# Substitutions in a nanobody against a Lactiplantibacillus prophage protein

Target, a prophage protein from Lactiplantibacillus: MSKLPQILYFWNEDNELDHSEFFMTDDELPNPLPGNATPVAPTNGLYEPITWDGTTWNGTDKDEWLAAHPVPVPEPSEQDKTNAALMLQIAQNKTAQDQFNAQAMLAIAAQNGGTN

Starting binder, a 116-residue nanobody (VHH): QVQLQESGGGLVQAGGSLRLSCVASGRTSDIDLMVWFRQAPGKERKFVAAISKRRTEYAESVKGRFTISRDNAKNTVHLQMNSLKPEDTAVYYCHSRPFRGPDEYWGKGTQVTVSS

This is the structural model for those sequences.
Amino acid sequence: MSKLPQILYFWNEDNELDHSEFFMTDDELPNPLPGNATPVAPTNGLYEPITWDGTTWNGTDKDEWLAAHPVPVPEPSEQDKTNAALMLQIAQNKTAQDQFNAQAMLAIAAQNGGTN
Amino acid sequence: QVQLQESGGGLVQAGGSLRLSCVASGRTSDIDLMVWFRQAPGKERKFVAAISKRRTEYAESVKGRFTISRDNAKNTVHLQMNSLKPEDTAVYYCHSRPFRGPDEYWGKGTQVTVSS
């Protein structure tokens, strides 16, 4: 009995992490493994529910989780204001690119007789 | 990060009792598996008892004499050791694995000495 415990992680019928079971010897894991279990540990910091995709554990999207667990909204920080400004700049750059692409497509269509 | 601290060791006569405690601190919300190991001088570390949310397990050599229990409100696991024998003399270590993540945590150990 000098071996470290081995752990299996089980998912439920929705593929969500449900529970774990420990096994005190390497040779005593079920073989074959149960169809709803893996020795792969979920990583730290995942938002619940945590789901098994056949290869790894995935957390719920942060924004989706926050919407389901509301807290009082603090005043925006200076970092929050800076992040919002950066997101706006990215959106403006995308709009400018889309406008350029649309103008190029119109120019091409005008050259080719205005197909549609 | 989780820190584990054992306490409750000491010198006791054969037939006596001791109660060990292991207090977990830090990021303890995911703690599920808590295990006691012991290591006698010059010997391999051996499993003693384990507890998870679902069950307990004991080494055969301590069944009926030792009882593992947990106080989730205090993040504490206890090992009640009754009918102690000189063979129980060892450093007792607390081990934990969180429900999430691959990390393994160890305490520094507490000495138990059982005199005949």

Numbering runs sequentially along each chain and follows no antibody scheme. All structures and binding effects here are computed, not measured.

The target site combines strand residues, including Ile7 and Asp18 to Phe22, with the N-terminus, a loop around Pro42 to Ile50, and helical Glu28. The binder's CDR1 and CDR2 loops face the strands, CDR3 spans strands and loop, and the framework meets the N-terminus. Each step starts from the best design so far.

## Step 1: p.Pro98Ile

In CDR3, p.Pro98Ile is predicted to weaken binding. The proline only grazes target Tyr9, and the variant cannot be placed reliably. Contacts explain little here, though proline's rigid ring may help shape the loop.

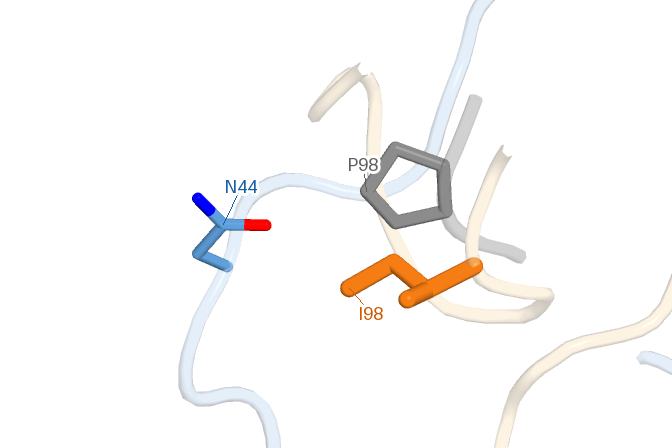
The p.Pro98Ile site with target Asn44, showing the old side chain in gray, the new in orange and the target in blue. These views use one predicted model apiece and draw its polar contacts as dashes; the description keeps to bonds found in a majority of the models.

## Step 2: p.Ala50Gly and p.Ser52Asp

The CDR2 pair p.Ala50Gly and p.Ser52Asp comes out behind in the prediction. Both original residues rest against target Phe22, and the variant's binding geometry is uncertain. Losing a methyl group or bringing a charge beside the aromatic ring could each be responsible.

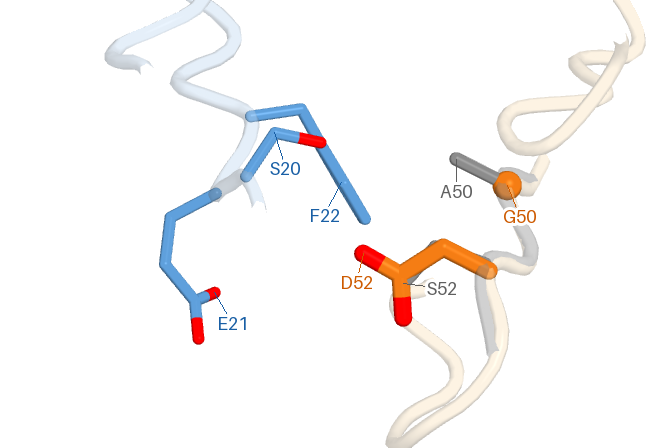
The p.Ala50Gly and p.Ser52Asp variant laid onto the earlier pose, with target Ser20, Glu21 and Phe22.

## Step 3: p.Gly101Ser

Predicted affinity is higher with p.Gly101Ser in CDR3. A backbone hydrogen bond to target Pro42 gives way to a hydrogen bond with target Asn44, whose amide suits a small polar partner. Elsewhere, binder Arg55 switches its salt bridge from target Glu21 to Glu28, and binder Asp32 loses its bond to target Ser20, so the effect may not be purely local. Ser101 is carried forward.

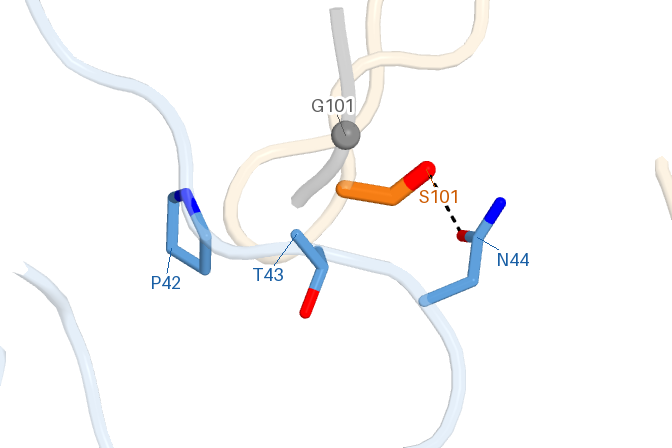
The p.Gly101Ser site with target Pro42, Thr43 and Asn44.

## Step 4: p.Glu57Asp

In CDR2, p.Glu57Asp leaves predicted affinity about the same. The shorter acid still touches target Phe22, giving up contact with target Met24 while escaping the like charge of Glu28. Binder Arg55 loses its bridge to that glutamate, and the framework gains contacts with target Met1. These changes may cancel, and Glu57 stays.

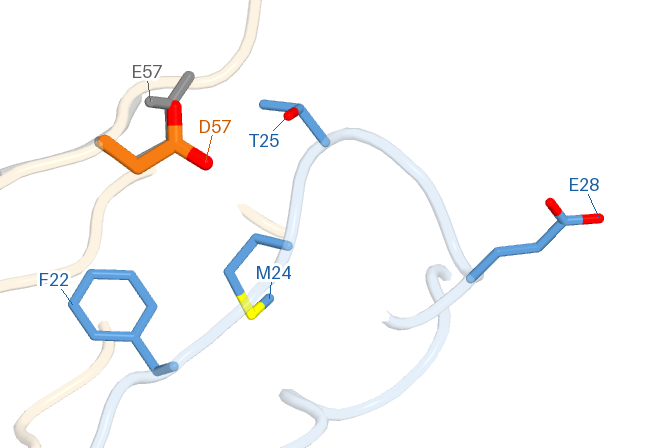
The p.Glu57Asp site with target Phe22, Met24, Thr25 and Glu28.

## Step 5: p.Val35Pro and p.Arg54Ile

Together, p.Val35Pro and p.Arg54Ile are predicted to weaken binding greatly. Binder Val35 only brushes target Pro5, whereas Arg54 lies against target His19, bonds to the Ser20 backbone and forms a salt bridge with Glu21. No dependable complex emerges for the variant. Isoleucine cannot supply those polar interactions, and proline may distort the binder's backbone, so either could be at fault.

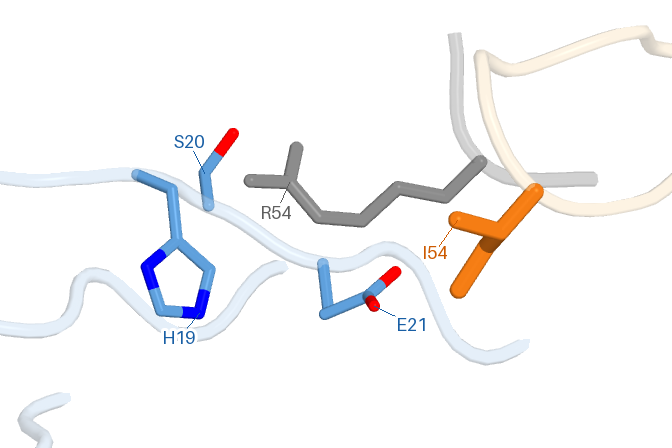
The p.Arg54Ile site laid onto the earlier pose, with target His19, Ser20 and Glu21.

## Step 6: p.Ser29Asp

The prediction is essentially level for p.Ser29Asp. Neither residue holds a steady target contact at this CDR1 position, which probably explains why the added charge matters little. The substitution is not kept at this step.

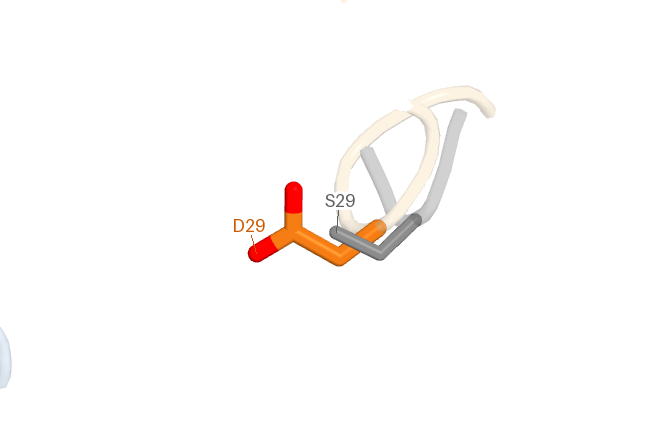
The p.Ser29Asp site, with no target residue close enough to draw.

## Step 7: p.Ser52Val

With p.Ser52Val, predicted affinity is far lower. Serine sits against target Phe22, and the valine variant has no reliable placement. A hydrophobic group might seem suited to an aromatic neighbor, but this result and step 2 suggest little room for anything larger than serine.

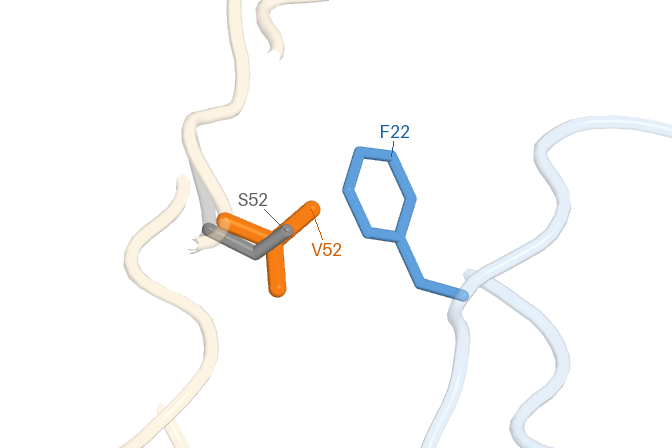
The p.Ser52Val variant laid onto the earlier pose, with target Phe22.

## Step 8: p.Arg55Ser

The CDR2 substitution p.Arg55Ser falls far behind in the prediction. Arginine lies along target Phe22, hydrogen-bonds to its backbone and pairs with target Glu28. Serine lacks both the reach and the charge, a likely reason the variant finds no convincing fit.

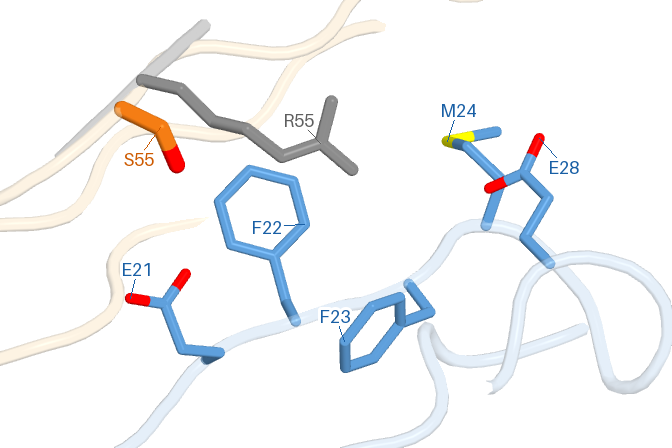
The p.Arg55Ser site with target Glu21 to Met24 and Glu28.

## Step 9: p.Arg100Lys and p.Asp103Asn

Predicted binding hardly moves with p.Arg100Lys and p.Asp103Asn. Lysine preserves the salt bridge to target Glu48 while trading contact with target Ile50 for Leu17. Asparagine preserves the hydrogen bond to target Asn44, although binder Ser101 loses its own. Similar chemistry appears to suffice, but neither substitution is adopted.

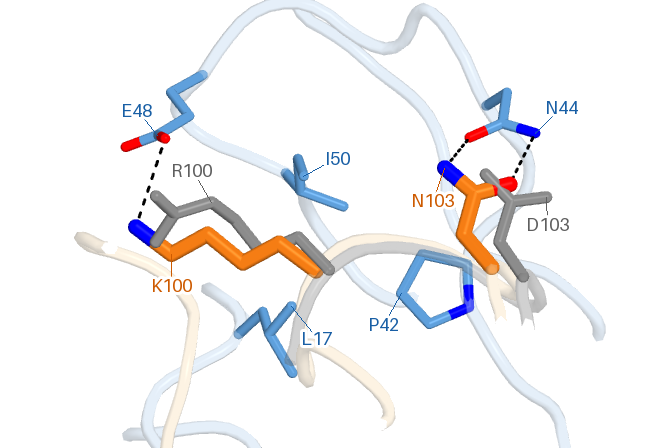
The p.Arg100Lys and p.Asp103Asn sites with target Leu17, Pro42, Asn44, Glu48 and Ile50.

## Step 10: p.Ser29Phe and p.Lys53Pro

Combining p.Ser29Phe with p.Lys53Pro gives about the same predicted affinity. Neither position engages the target steadily, before or after. Hydrogen bonds appear from binder Asp32 to target Ser20 and from binder Ser52 to target Glu21, without evident benefit, and the pair is set aside.

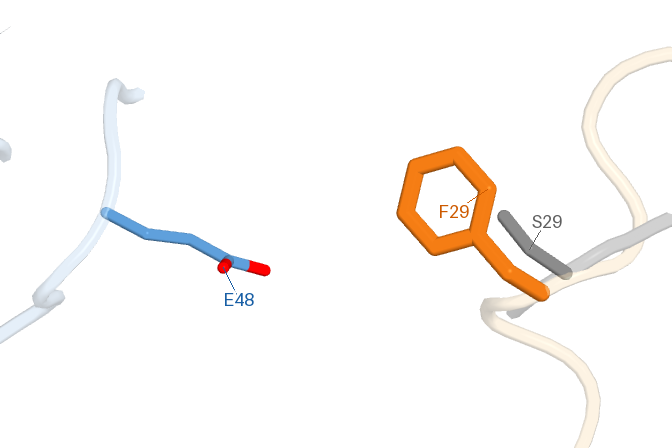
The p.Ser29Phe site with target Glu48.

## Step 11: p.Leu33Gly

In CDR1, p.Leu33Gly is predicted to weaken binding sharply. Leucine nestles among target Pro5, Ile7 and Phe22, while the variant cannot be positioned with confidence. Glycine presumably leaves this hydrophobic patch uncovered and may also loosen the loop.

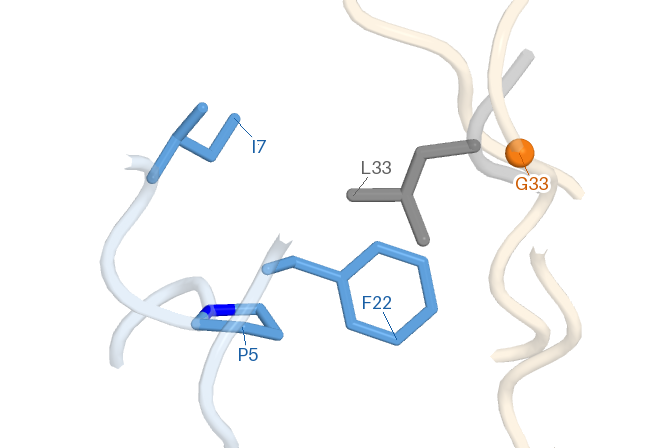
The p.Leu33Gly site with target Pro5, Ile7 and Phe22.

## Step 12: p.Ser29Asp and p.Glu104Gln

The pair p.Ser29Asp and p.Glu104Gln comes out ahead in the prediction, and both are carried forward. Position 29 still has no steady partner, and position 104 only skims target Leu4 in either form. Because p.Ser29Asp alone is neutral in step 6, removing the charge at 104 probably matters, alone or in combination. Binder Ser101 now also rests against target Asn44, but the contacts offer no clear explanation.

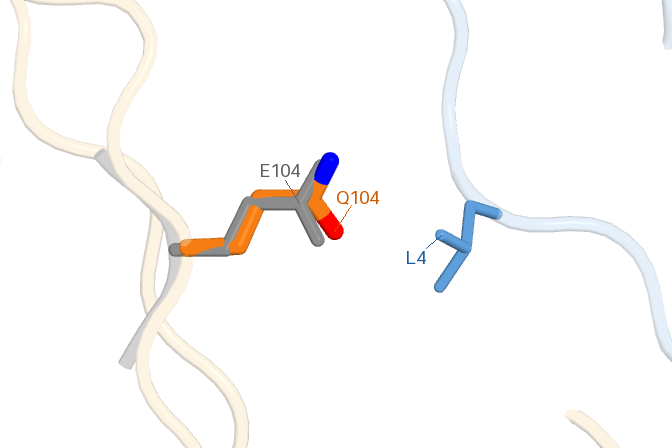
The p.Glu104Gln site with target Leu4.

## Step 13: p.Glu57Asp

On this new background, p.Glu57Asp again makes no appreciable difference to predicted binding. Both acids contact target Phe22, and this time it is aspartate that approaches the like charge of target Glu28. Either length seems tolerated, and Glu57 remains.

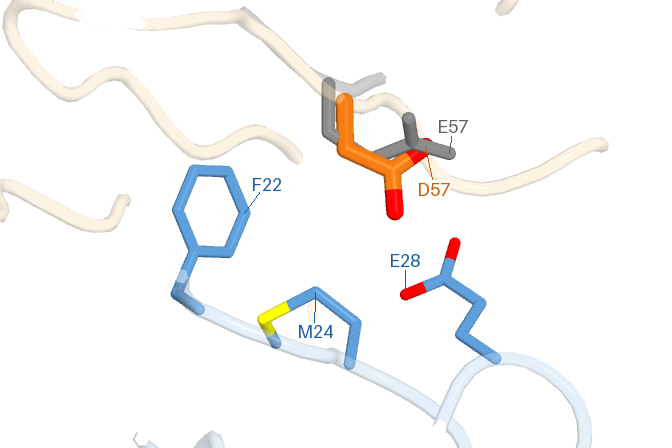
The p.Glu57Asp site with target Phe22, Met24 and Glu28.

## Step 14: p.Arg97Tyr and p.Arg100Trp

Predicted affinity is much lower with p.Arg97Tyr and p.Arg100Trp. In the best design so far, Arg97 bonds to the backbone of target Pro5 and touches Ile7, while binder Arg100 leans on target Ile50. The variant yields no trustworthy arrangement. Bulky rings or lost positive charge near an acidic target could explain this, but the two substitutions cannot be separated.

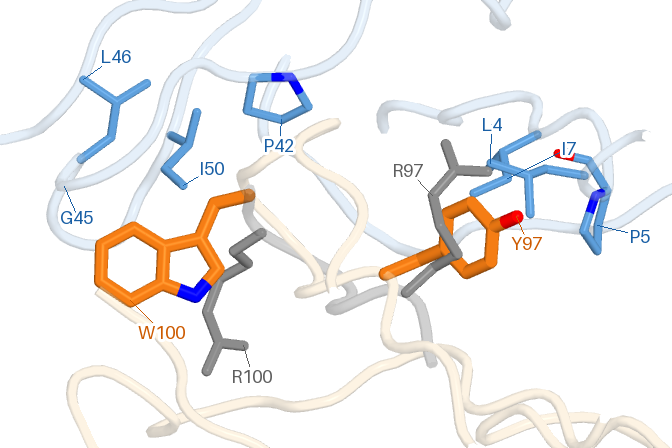
The p.Arg97Tyr and p.Arg100Trp sites with target residues including Pro5, Ile7, Pro42 and Ile50.

## Step 15: p.Phe99Ser

In CDR3, p.Phe99Ser is predicted to weaken binding. Phenylalanine covers target Leu17, His19 and Ser20, whereas serine makes only glancing contact with target Tyr9, Leu17 and Ser20. This surface appears to need a broader side chain.

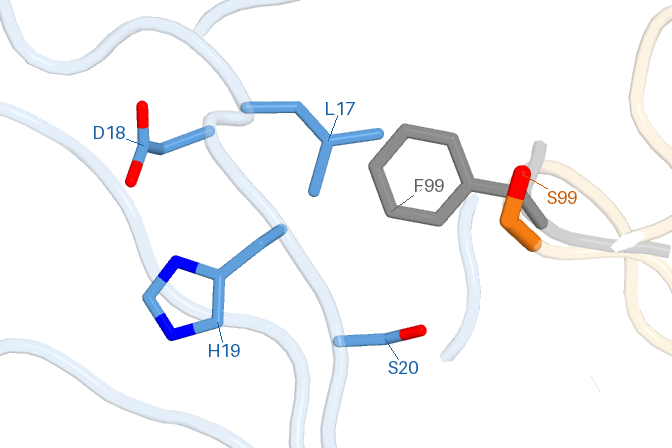
The p.Phe99Ser site with target Leu17 to Ser20.

## Step 16: p.Met34Thr

In CDR1, p.Met34Thr is predicted to strengthen binding greatly, and it is kept. Neither residue has a steady target contact, and binder Leu33 even loses touch with target Ile7, so contacts do not explain the gain. This position usually points into a nanobody's core, so an effect on loop shape is possible.

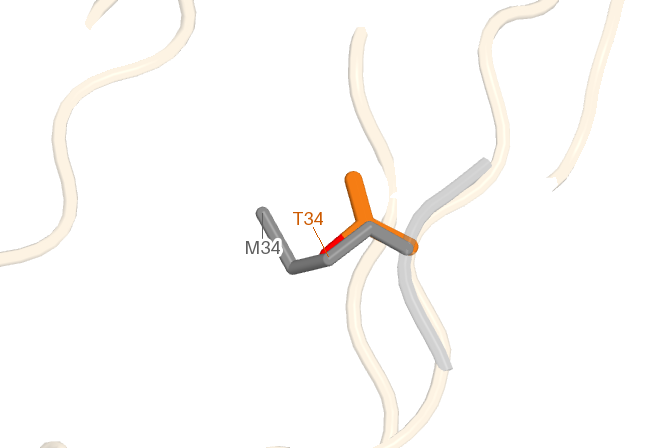
The p.Met34Thr site, with no target residue close enough to draw.

## Step 17: p.Ser52Leu and p.Asp103His

With p.Ser52Leu and p.Asp103His, the design comes out far behind in the prediction. Ser52 adjoins target Phe22 and Asp103 hydrogen-bonds to target Asn44, but the variant's placement is unresolved. Crowding at 52 would fit steps 2 and 7, though histidine may contribute too.

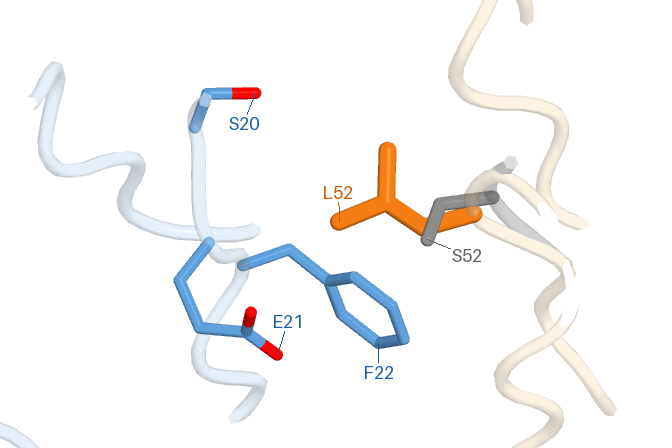
The p.Ser52Leu site laid onto the earlier pose, with target Ser20, Glu21 and Phe22.

## The final design

The best design overall comes from step 16 and carries p.Ser29Asp, p.Met34Thr, p.Gly101Ser and p.Glu104Gln. Its predicted affinity is far higher than the starting design's, and its interface is modelled with moderate confidence.

Final sequence: QVQLQESGGGLVQAGGSLRLSCVASGRTDDIDLTVWFRQAPGKERKFVAAISKRRTEYAESVKGRFTISRDNAKNTVHLQMNSLKPEDTAVYYCHSRPFRSPDQYWGKGTQVTVSS

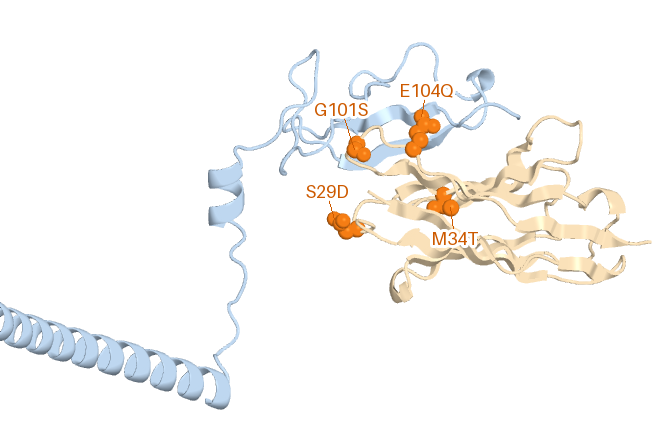
The final complex, with the target pale blue, the binder pale orange and side chains that differ from the start as orange spheres.

## What this target wants from a binder

The predictions favor a close fit around target Phe22: a hydrophobic leucine at binder position 33, a small serine at 52, and a long, positive arginine at 55 that reaches the target's backbone and glutamates. Binder Ala50 and Arg54 also look worth keeping, though each is changed only in a pair. Framework Phe47 and Trp106 cover the target's N-terminal region but are untested.

In CDR3, the predictions favor an aromatic ring at 99, serine at 101 facing target Asn44 and, more tentatively, arginine at 97, a positive residue at 100 near target Glu48, and aspartate or asparagine at 103. Away from the main contacts, they favor Thr34, and Gln104 alongside Asp29.

The changes to avoid, on these predictions, are enlarging position 52 and stripping the side chains at 33, 55 or 99. Replacing Pro98 or exchanging both CDR3 arginines for aromatics also looks unfavorable.